Substitutions in a minibinder against a bacterial protein-tyrosine-phosphatase

The target is a bacterial protein-tyrosine-phosphatase.

Target sequence: MSQTNHQPIRVLFVCLGNICRSPLAEGVFRKLVDEAGLTAHFEIDSAGTGPWHVGEPADRRMQRTARRHGVDLSGHVARQLGREDLARYDHIYVMDRENLEDVLRLDRDGRFRHKVELFRTFDPEPGDGEVPDPYYGGERGFEEVYQIVERTARRLLEHLVSLYKLKETADLSR

Starting binder sequence: MDELERLEKILEEFKRKLEEYADDRDDVIYYIRMAKYALKHLKYVYKNDGDPEDDERYRRLLKEFEEALEEFEEKYL

All structures here were computed, so every effect on binding is a prediction, not a measurement.

1. The substitution p.Asp27Glu lengthened an acidic side chain in binder helix 2 that formed salt bridges with target Arg105 and Arg108. The mutant ranked better than the starting design and became the parent. Glu27 kept those bridges and also packed against Arg105, probably helped by its extra reach. Elsewhere, binder Phe14 met target Pro51, while binder Arg33 lost its bridge to target Glu98.

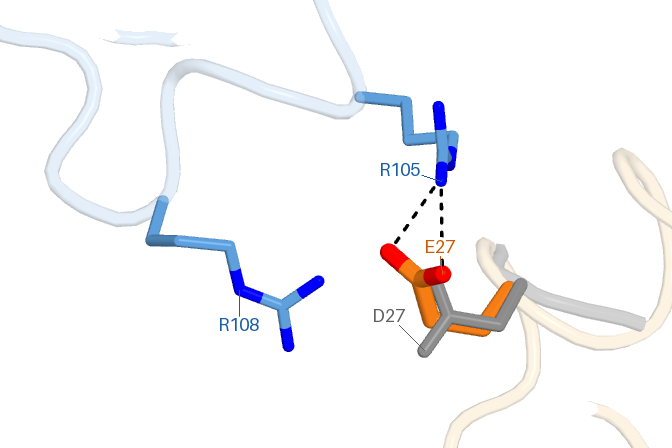
Binder p.Asp27Glu beside target Arg105 and Arg108, with the old side chain gray, the new one orange and target residues blue. Throughout, dashed lines are the polar contacts of just the one model drawn; the discussion ignores those that don't recur across predictions.

2. In p.Arg6Lys/p.Arg33His, Arg6 of helix 1 had touched target Trp52 and paired with Glu56, while Arg33 of helix 2 had bridged to target Glu101 and Asp102. The pair was predicted to weaken binding. Lys6 kept its partners, but His33 traded the bridges for a hydrogen bond to Asp102. A shorter, mostly neutral side chain plausibly suited this acidic patch less, though it was not tested alone.

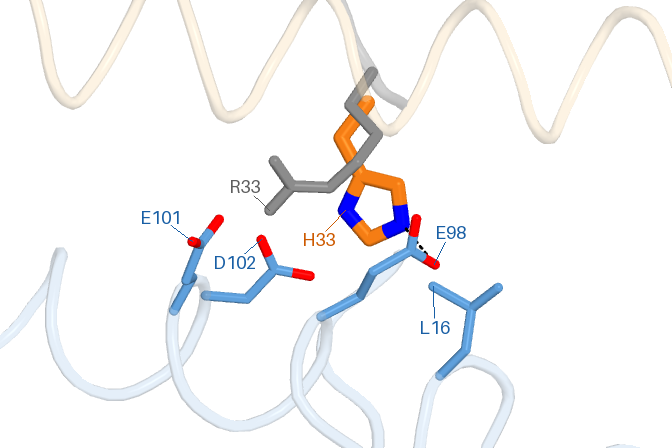
Binder p.Arg33His with target Leu16, Glu98, Glu101 and Asp102.

3. With p.Tyr30Phe, helix 2 lost a hydroxyl from a residue that hydrogen-bonded to target Gln80 and the Thr49 backbone and packed on Asp102 and Arg105. The ranking was essentially unchanged, and the parent stayed. Phe30 preserved the packing without the hydrogen bonds, suggesting that the ring mattered more than the hydroxyl.

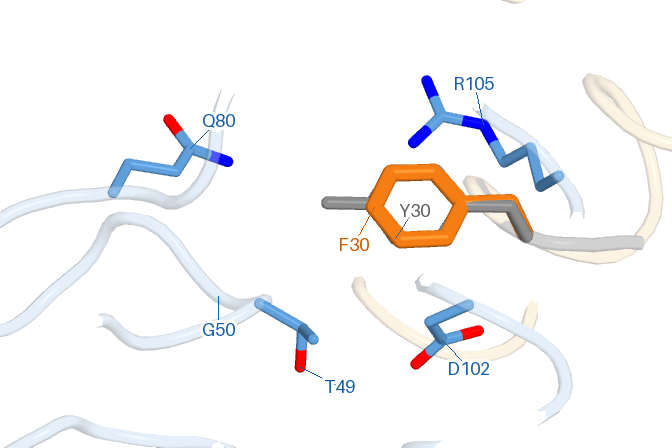
Binder p.Tyr30Phe with target Thr49, Gly50, Gln80, Asp102 and Arg105.

4. Tyr37, midway along helix 2, lay against target Leu16, Trp52 and Glu98 and hydrogen-bonded to the last. Its substitution, p.Tyr37His, was computed to be favorable and was carried forward. His37 made the same contacts, and binder His41 now bonded to target Tyr136 through backbone. The smaller ring may have fitted more easily, but the contacts gave no clear explanation.

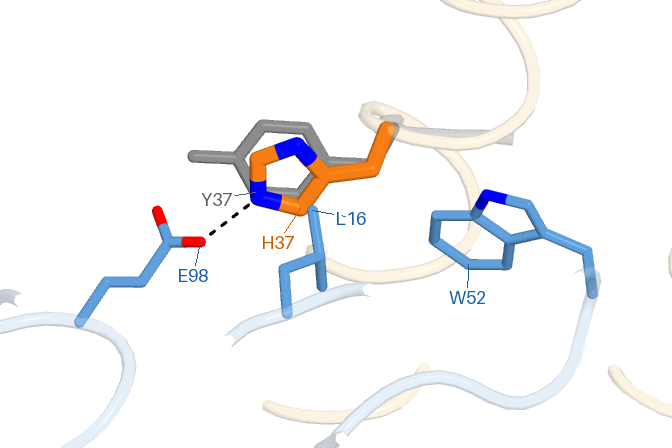
Binder p.Tyr37His with target Leu16, Trp52 and Glu98.

5. The substitution p.Glu27Met removed the charge that paired with target Arg105 and Arg108. This mutant ranked far worse. Met27 found no lasting partner and the binder shifted, bringing its Arg33 near the like-charged target Arg105 and costing helix 1 contacts with target Pro51, Trp52 and Glu56. The acid probably helped hold the whole binder in position.

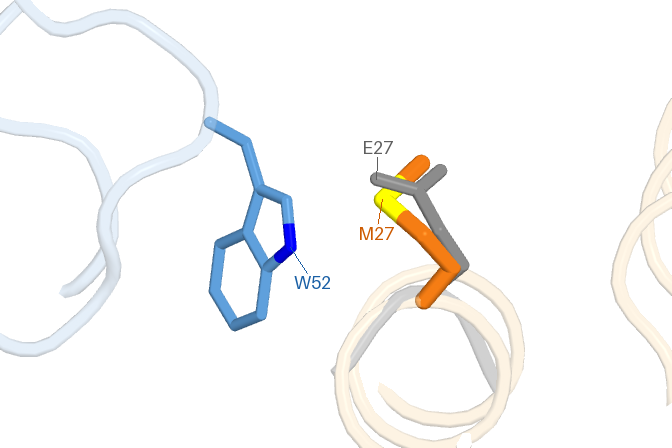
Binder p.Glu27Met and target Trp52, with the parent superimposed on the mutant's pose.

6. Late in helix 2, p.Tyr44Ile replaced a residue that hydrogen-bonded to target Arg61 and rested on Tyr135 and Tyr136. It was predicted to weaken binding greatly. Ile44 reached only Tyr136, and binder His41 lost its backbone bond to that residue. A short, branched side chain apparently could not supply tyrosine's broad face and polar tip.

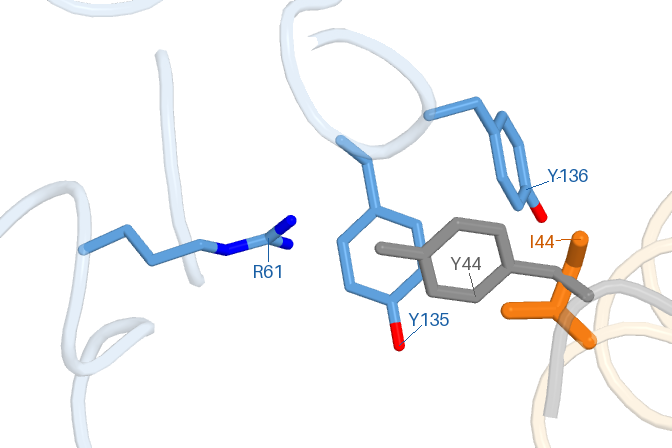
Binder p.Tyr44Ile with target Arg61, Tyr135 and Tyr136.

7. The mutant p.Arg6Gln/p.Phe14Pro/p.Asp26Glu/p.Met34Leu altered both helices. Arg6 had contacted target Trp52 and Glu56, Phe14 had covered Pro51, Asp26 had grazed Arg105, and Met34 had packed on Leu16 and Trp52. The combination was computed to be strongly unfavorable. Gln6 and Pro14 made no stable contacts, Glu26 leaned on target Arg108, and Leu34 exchanged Leu16 for Pro51. Proline may have disrupted helix 1, but no single cause was isolated.

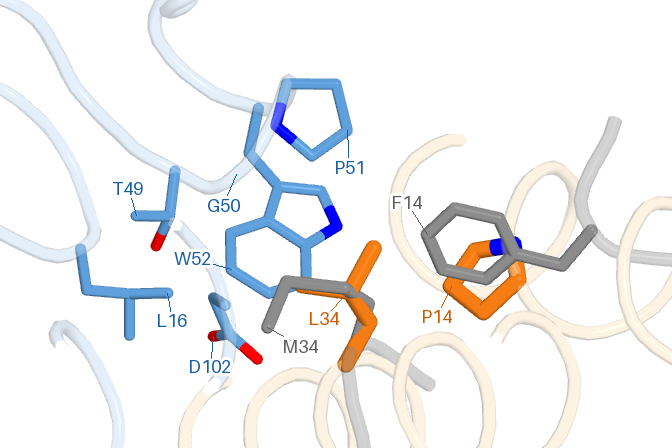
Binder p.Met34Leu and p.Phe14Pro with target Leu16, Thr49, Gly50, Pro51, Trp52 and Asp102.

8. In p.Met34Lys, a charged residue took the place of the helix 2 methionine lying against target Leu16 and Trp52. The result ranked worse than the parent. Lys34 nevertheless kept that packing, touched target Thr49 and Gly50, and bridged to Glu98 and Asp102. The cost of burying a charge in partly hydrophobic surroundings may have outweighed the added contacts.

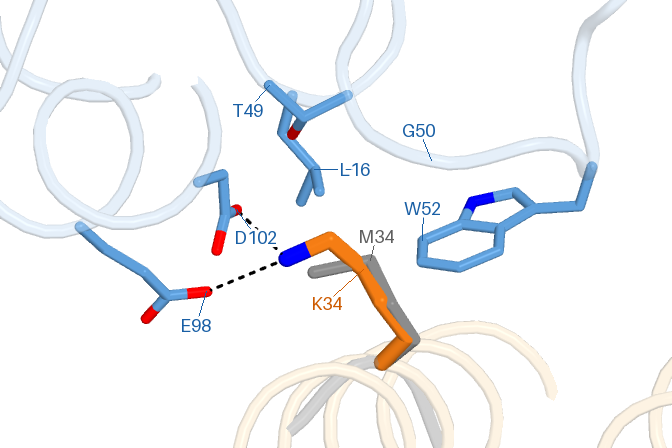
Binder p.Met34Lys with target Leu16, Thr49, Gly50, Trp52, Glu98 and Asp102.

9. The substitution p.Tyr30Met put a flexible chain where the tyrosine met target Thr49, Gln80, Asp102 and Arg105. It ranked far worse, and the binder could not be placed reliably on the target. Since phenylalanine had been tolerated, the likely requirement was a flat, rigid ring.

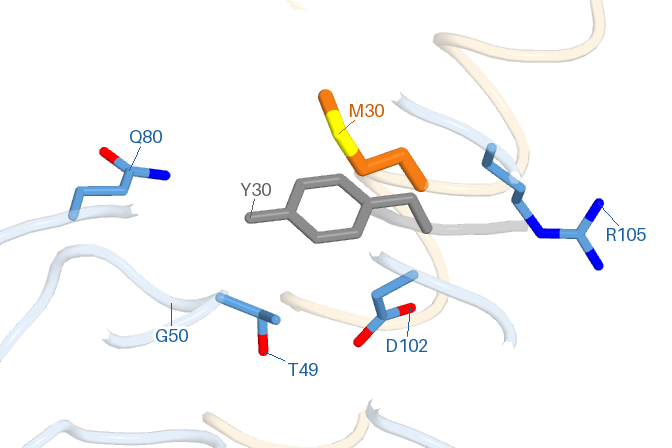
Binder p.Tyr30Met with target Thr49, Gly50, Gln80, Asp102 and Arg105.

10. In p.Arg6Lys/p.Phe14Leu/p.Ala22Pro/p.Tyr46Glu, Arg6 had touched target Trp52 and Glu56, and Phe14 had touched Pro51; Ala22 in the loop and Tyr46 in helix 2 had no regular target partner. Together these were predicted to weaken binding sharply. Lys6 held only Glu56, and the other new residues stayed off the target. Binder Ala38 left target Trp52, and binder His41 lost its backbone bond to Tyr136. Lost packing or a disturbed fold could each have contributed.

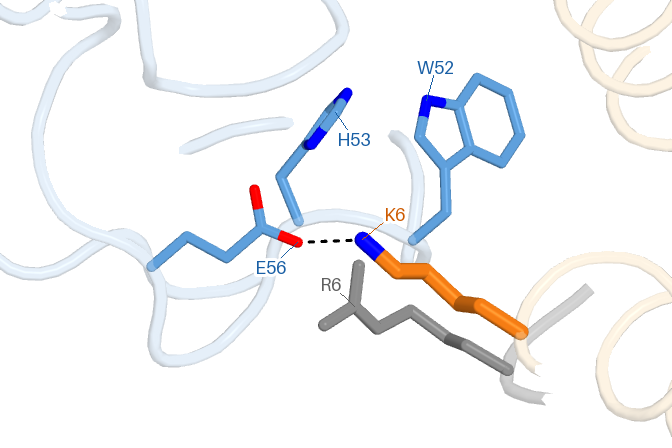
Binder p.Arg6Lys with target Trp52, His53 and Glu56.

11. On its own, p.Arg6Met neutralized the helix 1 residue that packed on target Trp52 and paired with Glu56. The effect was computed to be about neutral, so the parent was retained. Met6 kept the packing without the salt bridge, which therefore seemed to contribute little.

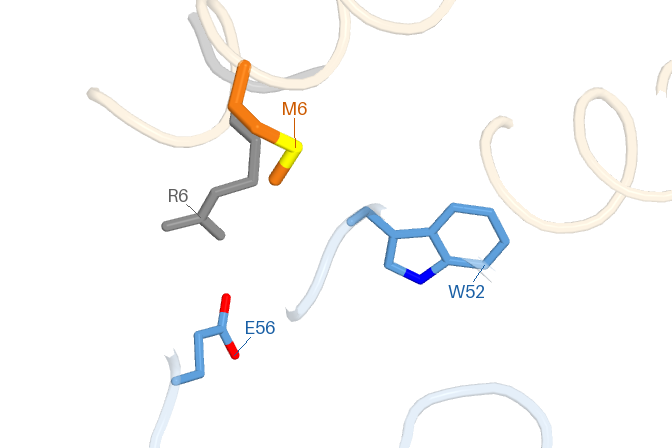
Binder p.Arg6Met with target Trp52 and Glu56.

12. Near the start of helix 2, p.Asp26Val/p.Ile29Lys replaced an aspartate that only brushed target Arg105 and an isoleucine with no consistent target contact. This mutant ranked better and became the parent. Val26 packed on target Arg105 and Arg108, Lys29 formed a salt bridge with Glu101, and binder Tyr31 gained a hydrogen bond to Arg105. Both the nonpolar packing and the new charge pair could have helped; their shares were not separated.

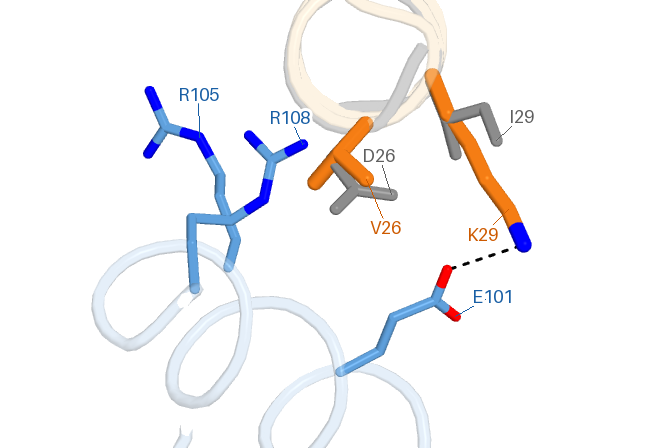
Binder p.Asp26Val and p.Ile29Lys with target Glu101, Arg105 and Arg108.

13. The mutant p.Leu7Phe/p.Tyr30Lys changed a helix 1 leucine in marginal contact with target Trp52 and the tyrosine engaging Thr49, Gln80, Asp102 and Arg105. It was computed to be highly unfavorable, with no dependable placement of the binder. This resembled p.Tyr30Met and again suggested a need for the ring, although Phe7 may also have played a part.

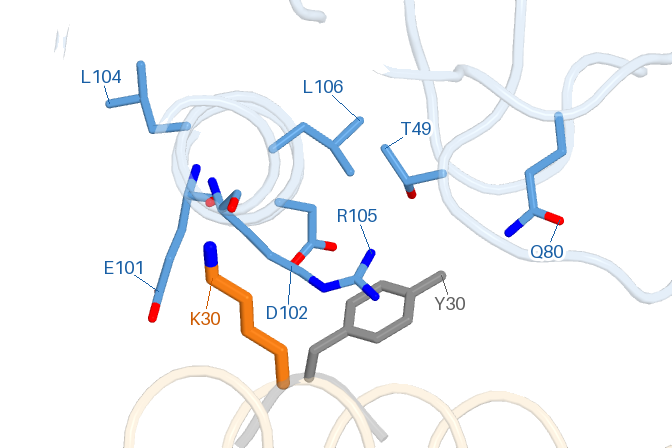
Binder p.Tyr30Lys, superimposed on the parent's pose, with target Thr49, Gln80, Glu101, Asp102, Leu104, Arg105 and Leu106.

14. In p.Glu3Lys/p.Ala38Ser/p.Lys40Arg/p.His41Leu, Glu3 of helix 1 had sat near the like-charged target Glu56. In helix 2, Ala38 had touched target Trp52, Lys40 had touched Tyr136, and His41 had packed on Trp52 and Tyr135 with a backbone bond to Tyr136. The set was predicted to strengthen binding and was kept. Lys3 made no persistent contact, Ser38 hydrogen-bonded to Trp52, and Arg40 and Leu41 retained their predecessors' partners, while binder Arg6 stopped packing on Trp52. Relieved repulsion, the new bond or leucine's hydrophobicity might each explain the gain.

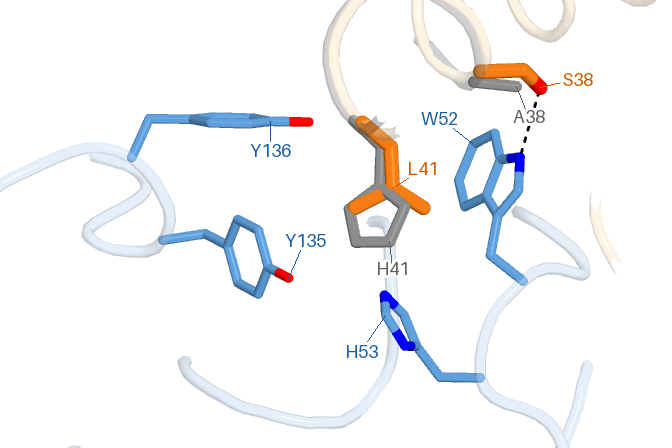
Binder p.His41Leu and p.Ala38Ser with target Trp52, His53, Tyr135 and Tyr136.

15. The single substitution p.Arg6Lys shortened a residue that now hydrogen-bonded to the backbone of target Trp52 and Val54 and paired with Glu56. It ranked level with the parent and was not adopted. Lys6 lost only the Val54 bond. This tolerance suggested that the other substitutions drove the losses in mutants 2 and 10, although the parents differed.

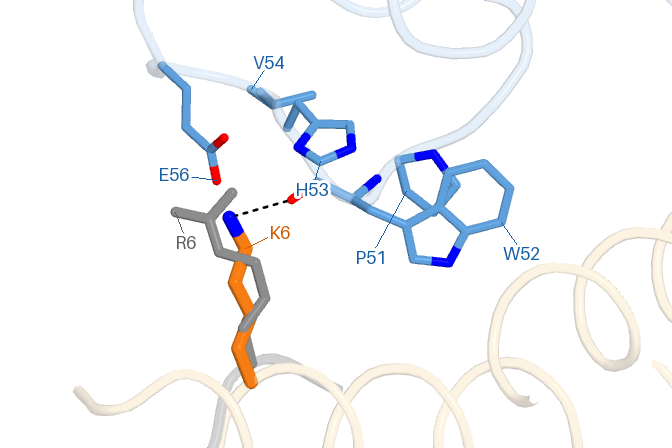
Binder p.Arg6Lys with target Pro51, Trp52, His53, Val54 and Glu56.

The best design was mutant 14, carrying p.Glu3Lys/p.Asp26Val/p.Asp27Glu/p.Ile29Lys/p.Tyr37His/p.Ala38Ser/p.Lys40Arg/p.His41Leu. It ranked far better than the starting design, and its interface was modeled with confidence.

Final binder sequence: MDKLERLEKILEEFKRKLEEYADDRVEVKYYIRMAKHSLRLLKYVYKNDGDPEDDERYRRLLKEFEEALEEFEEKYL

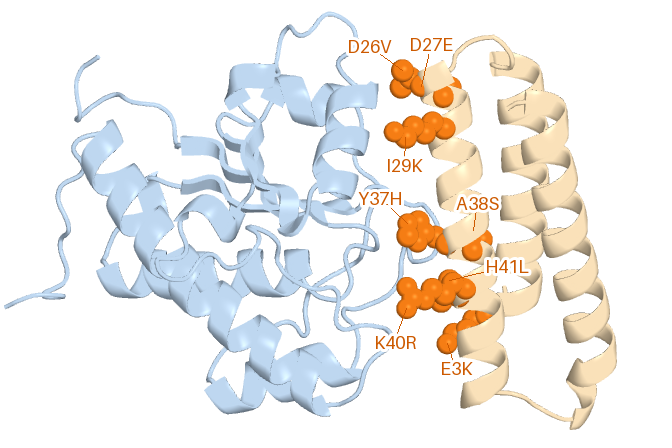
The final complex, with the target pale blue, the binder pale orange and side chains that differ from the start shown as orange spheres.

The predictions favored an interface carried mainly by binder helix 2. Its clearest preferences were an acid at position 27, preferably glutamate, facing target Arg105 and Arg108; an aromatic ring at 30 against target Asp102 and Arg105; and tyrosine at 44 against target Arg61, Tyr135 and Tyr136. Around target Leu16 and Trp52, they favored methionine over lysine at 34 and histidine over tyrosine at 37. Arg33 and Lys29 facing the target's acidic patch at Glu98, Glu101 and Asp102 were supported only by combined substitutions, as were Lys3, Val26, Ser38, Arg40 and Leu41. In helix 1, Ile10 and Phe14 covered the target's Pro51–Trp52 loop, while position 6 tolerated arginine, lysine or methionine. The predictions argued against neutralizing position 27, removing the ring at 30 or 44, burying a charge at 34 and, less certainly, replacing Phe14 or Arg33.